The target is UPF0235 protein EDD80_10818, from bacteria.

Target sequence: MIQPHAEGVILFLHIQPGASTTEVAGLYGDSLKIRVHAPPVDGKANKALLDFLTKLFDVPRSRVQLLKGETGRKKSVLIRGISLPAAKAVLPEK

Starting binder sequence: SLPSEADIEDFLNELRELVAKLRKNPELAKYEDLIEQIASMNEKDYSEGLEKMLDDILDAIESGEKSPEEIIAMIKQLLKERAEAAQ

Backbone model:
């Protein structure tokens, strides 16, 4: 679900687009499931996801970067400027 | 324990989305019998296993990482699991 990075942490996400609300939905295997209130088209779900993560982790938008999964439902996101313990405190536990 | 309403809604949205994506892709749209079987599924078919298989199929279509033949094989496996669960 999360691993350390030299500049912060990497999240491994499973995205459910087209949801009624944007929210953390719990664990999905070894990934964090996030429901996203956006259609699964033209990067709208990606924008909504990154905006949500910015607020969830309380970091500037410039520190949130999609690394993998521009298309598809499996994504990885780098969050810069946060420690692994601080990031884990925001997320659901196993 | 029982699935949440949100989990059921995710499943139903995925079913509708899969049917739409299959009908839009010429390589997949010709499998009308499989599409109709997917379209006939409803909340009574919900299980965590079927939802995961459905999501993997959608990911494969959306990411472009699998061939049409591989996607069809995944759909056939999903329908086989559905049929076995109905017994």
């Amino acid at each position: 679900m999360i691993q350390p990075h030299a500049e912060g942490v990497i999240l491994f996400l499973h995205i459910q687009p087209g949801a009624s609300t944007t929210e953390v939905a719990g664990l999905y295997g070894d990934s964090l499931k996030i429901r996203v209130h956006a259609p699964p088209v033209d990067g709208k779900a990606n924008k909504a996801l990154l905006d949500f993560l910015t607020k969830l982790f309380d970091v500037p938008r410039s520190r949130v970067q999609l690394l993998k999964g521009e298309t598809g439902r499996k994504k990885s996101v780098l969050i810069r400027g946060i420690s692994l313990p601080a990031a884990k405190a925001v997320l659901p536990e196993k | 324990s029982l699935p949440s309403e949100a989990d059921i809604e995710d499943f139903l949205n995925e079913l509708r989305e899969l049917v739409a994506k299959l009908r839009k892709n010429p390589e997949l749209a010709k499998y009308e019998d499989l599409i109709e079987q997917i379209a006939s599924m409803n909340e009574k078919d919900y299980s965590e296993g079927l939802e995961k298989m459905l999501d993997d199929i959608l990911d494969a279509i959306e990411s472009g990482e699998k061939s049409p033949e591989e996607i069809i094989a995944m759909i056939k496996q999903l329908l086989k699991e559905r049929a076995e669960a109905a017994q």

All structures and outcomes below are predicted by computer models, and none has been checked by experiment.

## Variant 1: position 63

The first replacement is S to T at position 63, in the binder's third helix, where the serine only grazes the target's loop residues T71 and G72. The variant ranks higher than the starting design, and T63 is carried forward.

Threonine keeps the hydroxyl and adds a methyl group. It brushes the same residues just as lightly, so the contacts do not explain the gain.

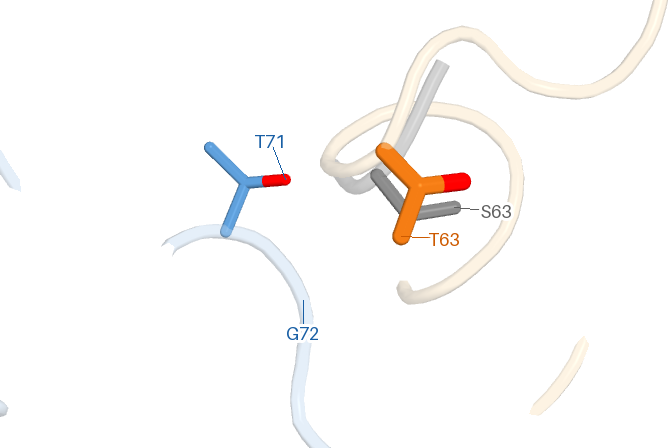
S to T at position 63 near the target's T71 and G72, with the old side chain in gray, the new one in orange and target residues in blue. Each close-up shows one of several predicted models, with close polar atoms joined by dashes; the discussion ignores those that don't recur across predictions.

## Variant 2: positions 58 and 63

This variant combines L to M at position 58 with T to R at position 63. L58 rests against the target's R73, while T63 skims T71 and G72. Computed binding drops sharply.

The complex cannot be modelled reliably. An arginine at 63 may be repelled by the loop carrying the target's R73, but the more flexible methionine could also contribute.

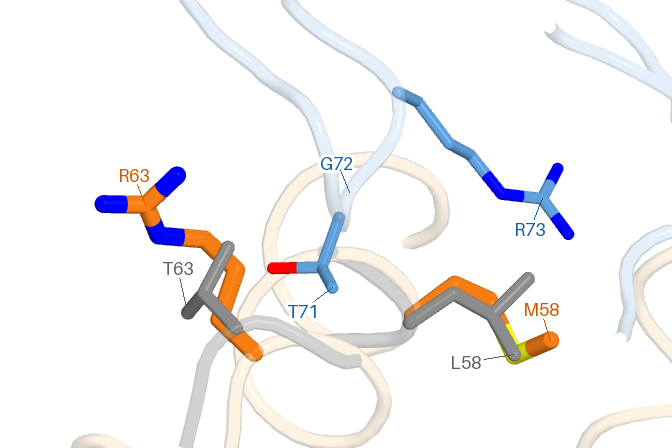
T to R at position 63 and L to M at position 58, with the target's T71, G72 and R73.

## Variant 3: positions 6 and 62

Next come A to F at position 6, in the first helix, and E to M at position 62. A6 hardly reaches the target's R35, whereas E62 lies against G72 and R73 and forms a salt bridge, a pairing of opposite charges, with R73. The result is a much poorer predicted binder.

No dependable arrangement emerges. Methionine cannot pair with arginine's charge, which is one plausible cause; the bulk of F6 is another.

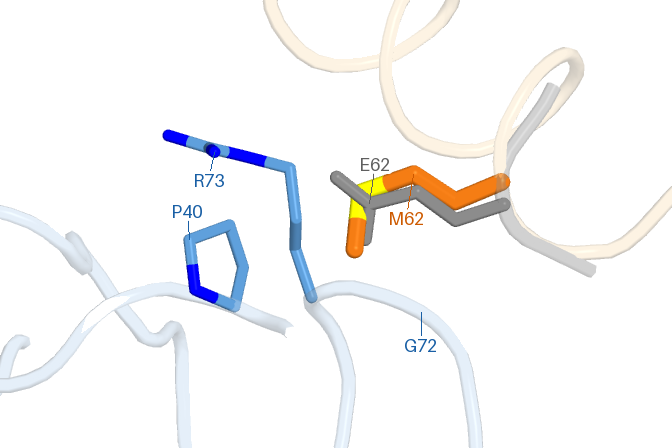
E to M at position 62, with the target's P40, G72 and R73.

## Variant 4: positions 10 and 55

The replacements are D to W at position 10 and D to N at position 55. D10 contacts the target's Q16 and forms salt bridges with K33 and R35. D55 hydrogen-bonds to the target's H14 and pairs with R73. This variant ranks far below the best design so far.

Its placement on the target is uncertain. Both replacements remove negative charge facing positive residues, and tryptophan may also be too large, but their effects cannot be separated.

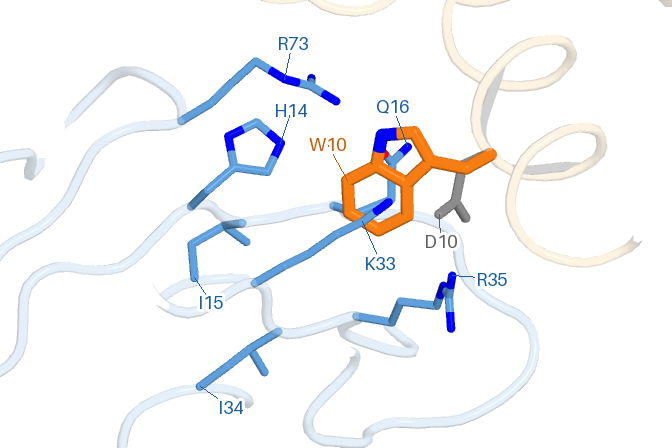
D to W at position 10, overlaid on the earlier design's pose, with the target's H14, I15, Q16, K33, I34, R35 and R73.

## Variant 5: positions 52 and 58

Here K to R at position 52 accompanies L to F at position 58. K52 is barely in contact with the target's Y28, and L58 leans on R73. Predicted binding is greatly reduced.

There is no trustworthy complex to inspect. Both variants replacing L58 have fared badly, suggesting that leucine's shape matters, though each includes another replacement.

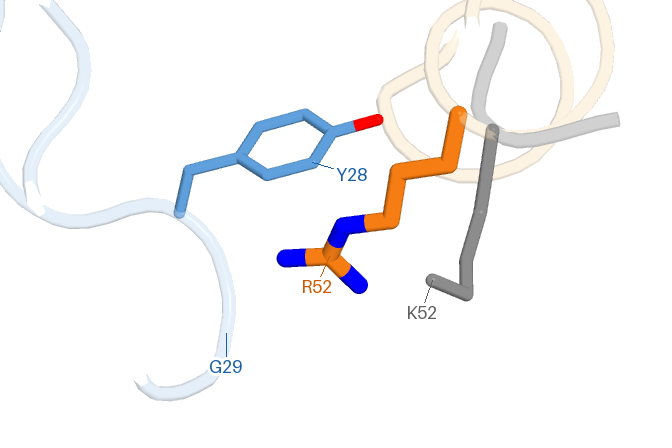
K to R at position 52, with the target's Y28 and G29.

## Variant 6: position 17

The only replacement is E to I at position 17, in the first helix. The glutamate touches the target's P40 and forms a salt bridge with R73. Computed binding goes down.

Isoleucine keeps the P40 contact but cannot make the salt bridge. New hydrogen bonds, from binder N13 to the backbone of target P17 and from binder E14 to target Q16, apparently do not compensate. Negative charge seems more useful here than a hydrophobic surface.

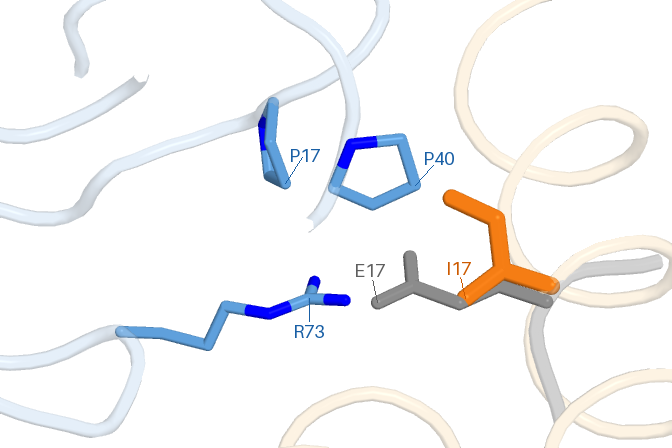
E to I at position 17, with the target's P17, P40 and R73.

## Variant 7: positions 52 and 63

K to F at position 52 is paired with T to S at position 63. The old residues make only glancing contacts, K52 with the target's Y28 and T63 with T71 and G72. The variant ranks much lower.

No convincing complex is predicted. Since S63 merely restores the starting residue, suspicion falls on F52, although giving up T63 probably costs something too.

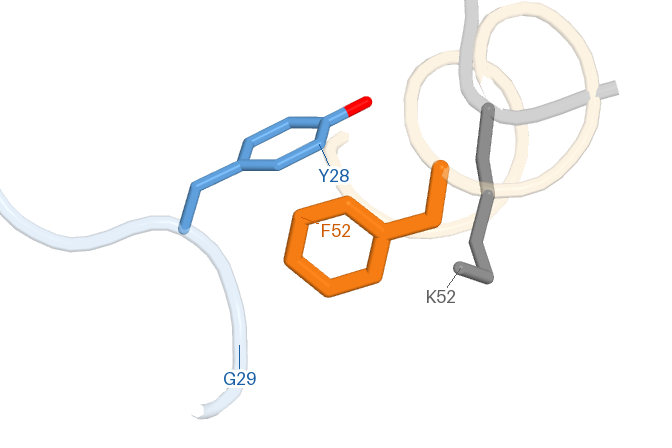
K to F at position 52, with the target's Y28 and G29.

## Variant 8: positions 13 and 59

This variant makes N to L at position 13 and D to E at position 59. N13 just reaches the target's G18. D59 sits against the target's R73 and K74 and hydrogen-bonds to the R73 backbone. Predicted binding is improved, and both replacements are kept.

L13 lightly brushes target residues Q16 through A19. E59, one carbon longer than aspartate, lies against G72 and K74 and hydrogen-bonds to the backbone of both R73 and K74. That reach may help, though the credit cannot be divided between the replacements. Nearby, binder D55 shifts its hydrogen bond from the target's H14 to Y28, and binder E51 leaves Y28 for a salt bridge with K33.

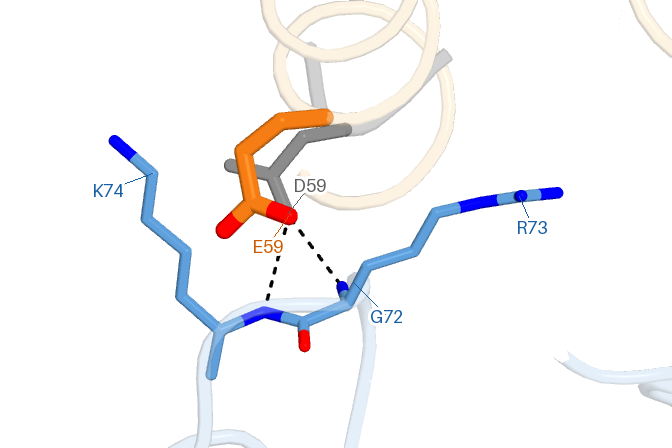
D to E at position 59, with the target's G72, R73 and K74.

## Variant 9: positions 6 and 10

The first helix receives A to Y at position 6 and D to T at position 10. A6 sits at the fringe of the target's R35, while D10 touches Q16 and pairs with K33 and R35. Computed binding falls steeply.

The binder has no reliable placement. Threonine is close to aspartate in size but uncharged, so lost salt bridges are a likely cause. An aromatic ring at 6, as in variant 3, remains an alternative explanation.

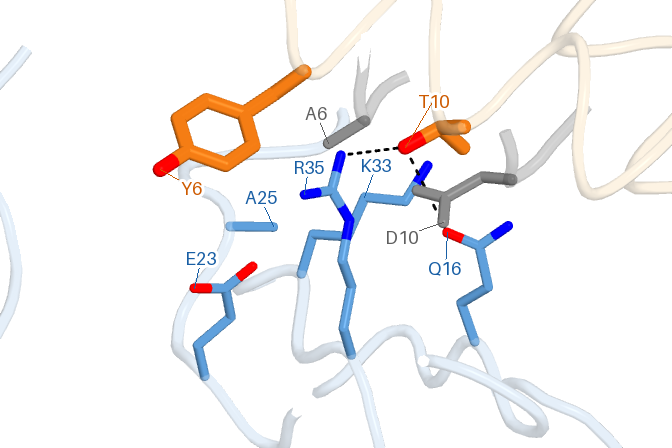
D to T at position 10 and A to Y at position 6, with the target's Q16, E23, A25, K33 and R35.

## Variant 10: positions 59 and 62

The replacements are E to S at position 59 and E to D at position 62. E59 hydrogen-bonds to the backbone of the target's R73 and K74, and E62 forms a salt bridge with R73. This is a far poorer predicted binder.

S59 barely reaches R73, and D62 only skims T71, G72 and R73. The hydrogen bonds and the salt bridge are gone, even though D62 is still negative. Side-chain length appears to matter along this loop.

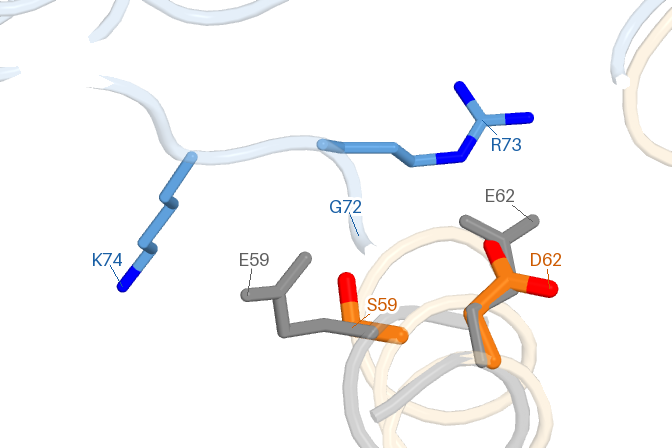
E to S at position 59 and E to D at position 62, with the target's G72, R73 and K74.

## Variant 11: positions 55 and 62

D to Y at position 55 comes with E to Q at position 62. D55 rests on the target's H14 and hydrogen-bonds to Y28, while E62 pairs with R73. The variant ranks far lower.

Y55 stretches across the target's H14, R73 and K74 and hydrogen-bonds to the backbone of I15 and R73, giving up Y28. Q62 turns to the backbone of T71. These new contacts may not repay the lost salt bridge, or tyrosine may fit poorly; a larger contact area need not mean a better design.

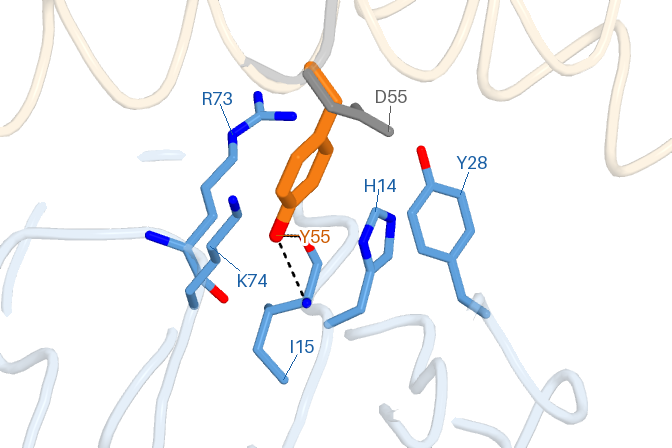
D to Y at position 55, with the target's H14, I15, Y28, R73 and K74.

## Variant 12: position 55

D to K at position 55 is made alone, replacing the aspartate that touches the target's H14 and hydrogen-bonds to Y28. Predicted binding is severely reduced.

The complex becomes too uncertain to read. A long, positive side chain probably suits this spot poorly, given the target's nearby K33 and R73.

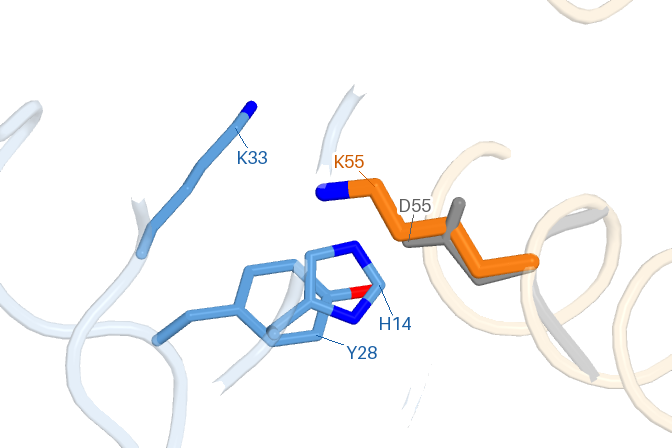
D to K at position 55, overlaid on the earlier design's pose, with the target's H14, Y28 and K33.

## Variant 13: positions 56 and 59

Next are D to Q at position 56 and E to M at position 59. D56 scarcely touches the target's K74, whereas E59 hydrogen-bonds to the backbone of R73 and K74. Computed binding goes down a long way.

No well-defined complex results. Methionine has roughly glutamate's reach but lacks its hydrogen-bonding oxygens, and together the replacements strip negative charge from beside K74. Either loss could matter.

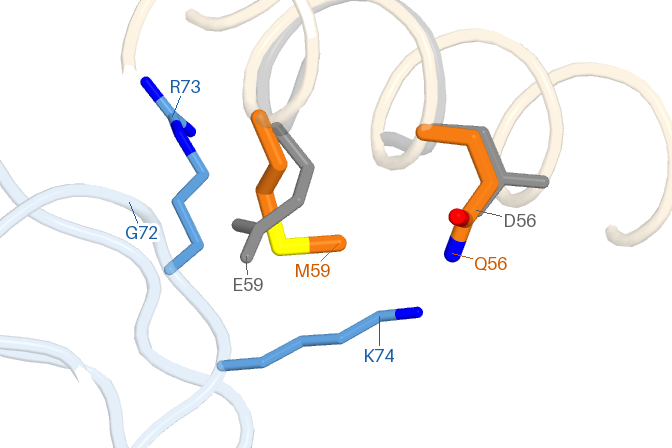
E to M at position 59 and D to Q at position 56, overlaid on the earlier design's pose, with the target's G72, R73 and K74.

## Variant 14: positions 51 and 55

This variant combines E to Q at position 51 with D to S at position 55. E51 forms a salt bridge with the target's K33, and D55 contacts H14 and Y28. It ranks lower than the best design so far.

Q51 settles against Y28 without the salt bridge. S55 preserves the hydrogen bond to Y28 but no longer rests on H14, perhaps because it is too small. Either could account for the decline.

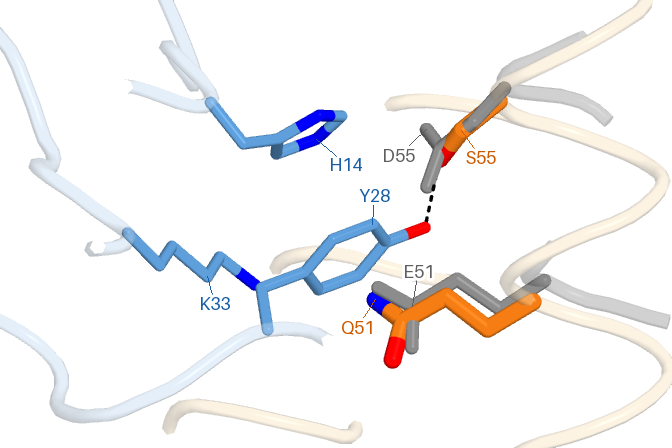
D to S at position 55 and E to Q at position 51, with the target's H14, Y28 and K33.

## Variant 15: positions 17 and 55

The replacements are E to D at position 17 and D to T at position 55. E17 pairs with the target's R73, while D55 lies on H14 and hydrogen-bonds to Y28. The variant is a better predicted binder, and both replacements are carried forward.

D17 retains the salt bridge. T55 keeps both contacts, plausibly because it offers a hydroxyl for Y28 and a methyl group for H14. Binder E51 trades the target's K33 for packing and a hydrogen bond with Y28, and binder K21 comes close to the like-charged R73. This comparison alone cannot say which replacement helps.

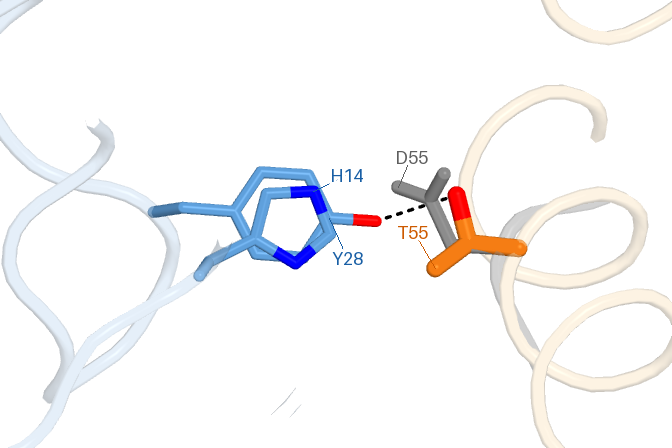
D to T at position 55, with the target's H14 and Y28.

## Variant 16: positions 51 and 52

E to G at position 51 is joined by K to F at position 52. E51 lies against the target's Y28 and hydrogen-bonds to it, while K52 only grazes it. Predicted binding is much reduced.

F52 now presses against Y28, but G51 hardly touches it. New salt bridges, from binder D7 to target K33 and binder E14 to target R73, do not rescue the design. The lost hydrogen bond, glycine's tendency to loosen helices and F52 itself could all contribute.

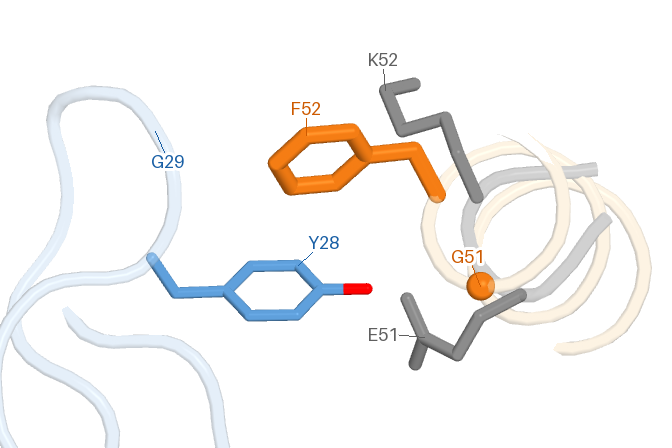
K to F at position 52 and E to G at position 51, with the target's Y28 and G29.

## Variant 17: positions 13 and 51

Here L to F at position 13 accompanies E to Q at position 51. L13 brushes the target's Q16 through A19, and E51 hydrogen-bonds to Y28. The design ranks far lower.

F13 nestles against the target's P17, G18 and P40, and binder E14 gains contacts with Q16 and R73. Q51, however, leaves Y28 and only skims Q16. The larger ring may shift the binder, or position 51 may need its charge.

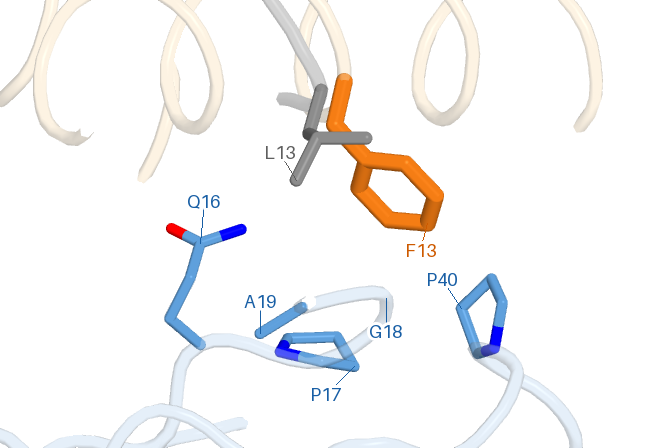
L to F at position 13, with the target's Q16, P17, G18, A19 and P40.

## Variant 18: position 55

The single replacement is T to D at position 55, where threonine rests on the target's H14 and hydrogen-bonds to Y28. Computed binding goes down.

D55 makes the same contacts, but binder E51 loses its hold on Y28. This comparison isolates a benefit of threonine, perhaps because a neutral residue lets the negative E51 approach the same tyrosine.

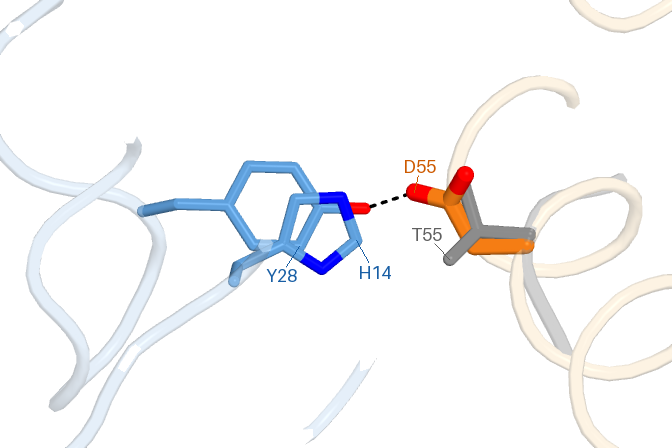
T to D at position 55, with the target's H14 and Y28.

## Variant 19: positions 52 and 55

K to F at position 52 is combined with T to D at position 55. K52 barely meets the target's Y28, while T55 contacts H14 and Y28. The variant is a much poorer predicted binder.

F52 lies against Y28 and D55 keeps threonine's contacts, while binder E51 swaps its Y28 hydrogen bond for a salt bridge with the target's K33. The drop exceeds that from D55 alone, pointing to an added cost of F52, though the contacts do not clearly show why.

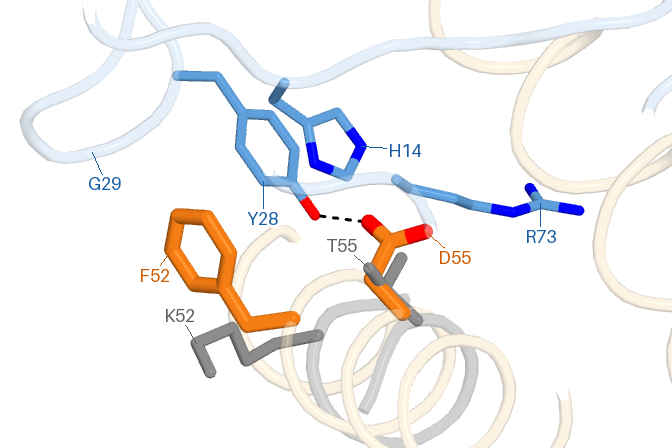
T to D at position 55 and K to F at position 52, with the target's H14, Y28, G29 and R73.

## The resulting design

The best design overall is variant 15, which differs from the start by L13, D17, T55, E59 and T63. It ranks far higher than the starting design, and its interface is predicted with confidence.

Final binder sequence: SLPSEADIEDFLLELRDLVAKLRKNPELAKYEDLIEQIASMNEKDYSEGLEKMLTDILEAIETGEKSPEEIIAMIKQLLKERAEAAQ

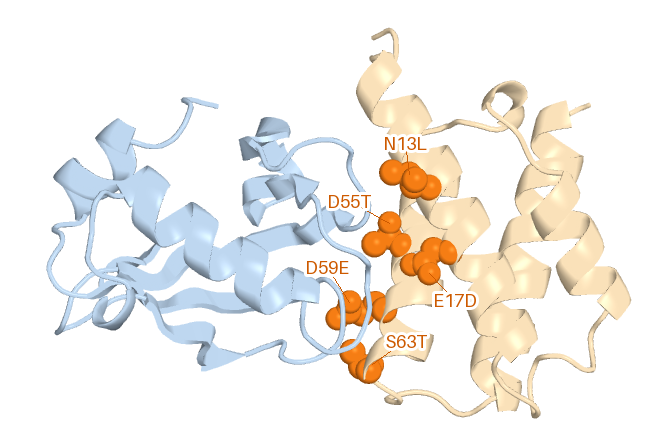
The whole final complex, with the target in pale blue, the binder in pale orange and side chains that differ from the start as orange spheres.

## What this target wants from a binder

The predictions favor acidic side chains facing the target's positive residues. On the binder's first helix, D7 pairs with the target's R35, D10 with K33 and R35, and D17 with R73. On the third helix, L58 rests against the target's R73, E59 hydrogen-bonds to the backbone of R73 and K74, and E62 pairs with R73. Glutamate's reach appears useful at both 59 and 62.

Beside the target's H14 and Y28, the predictions favor a small, neutral threonine at binder position 55, together with glutamate at 51 to engage Y28. Threonine is also preferred to serine at 63, for reasons the contacts leave open.

The predictions argue against lysine at 55, phenylalanine at 52 and removing the negative charge at 17. Variants that lose the acid at 10, 51, 59 or 62, replace L58, put arginine at 63, or add aromatic rings at 6, 10, 13 or 55 also rank lower, although those replacements were tried only in pairs, so their individual costs remain uncertain.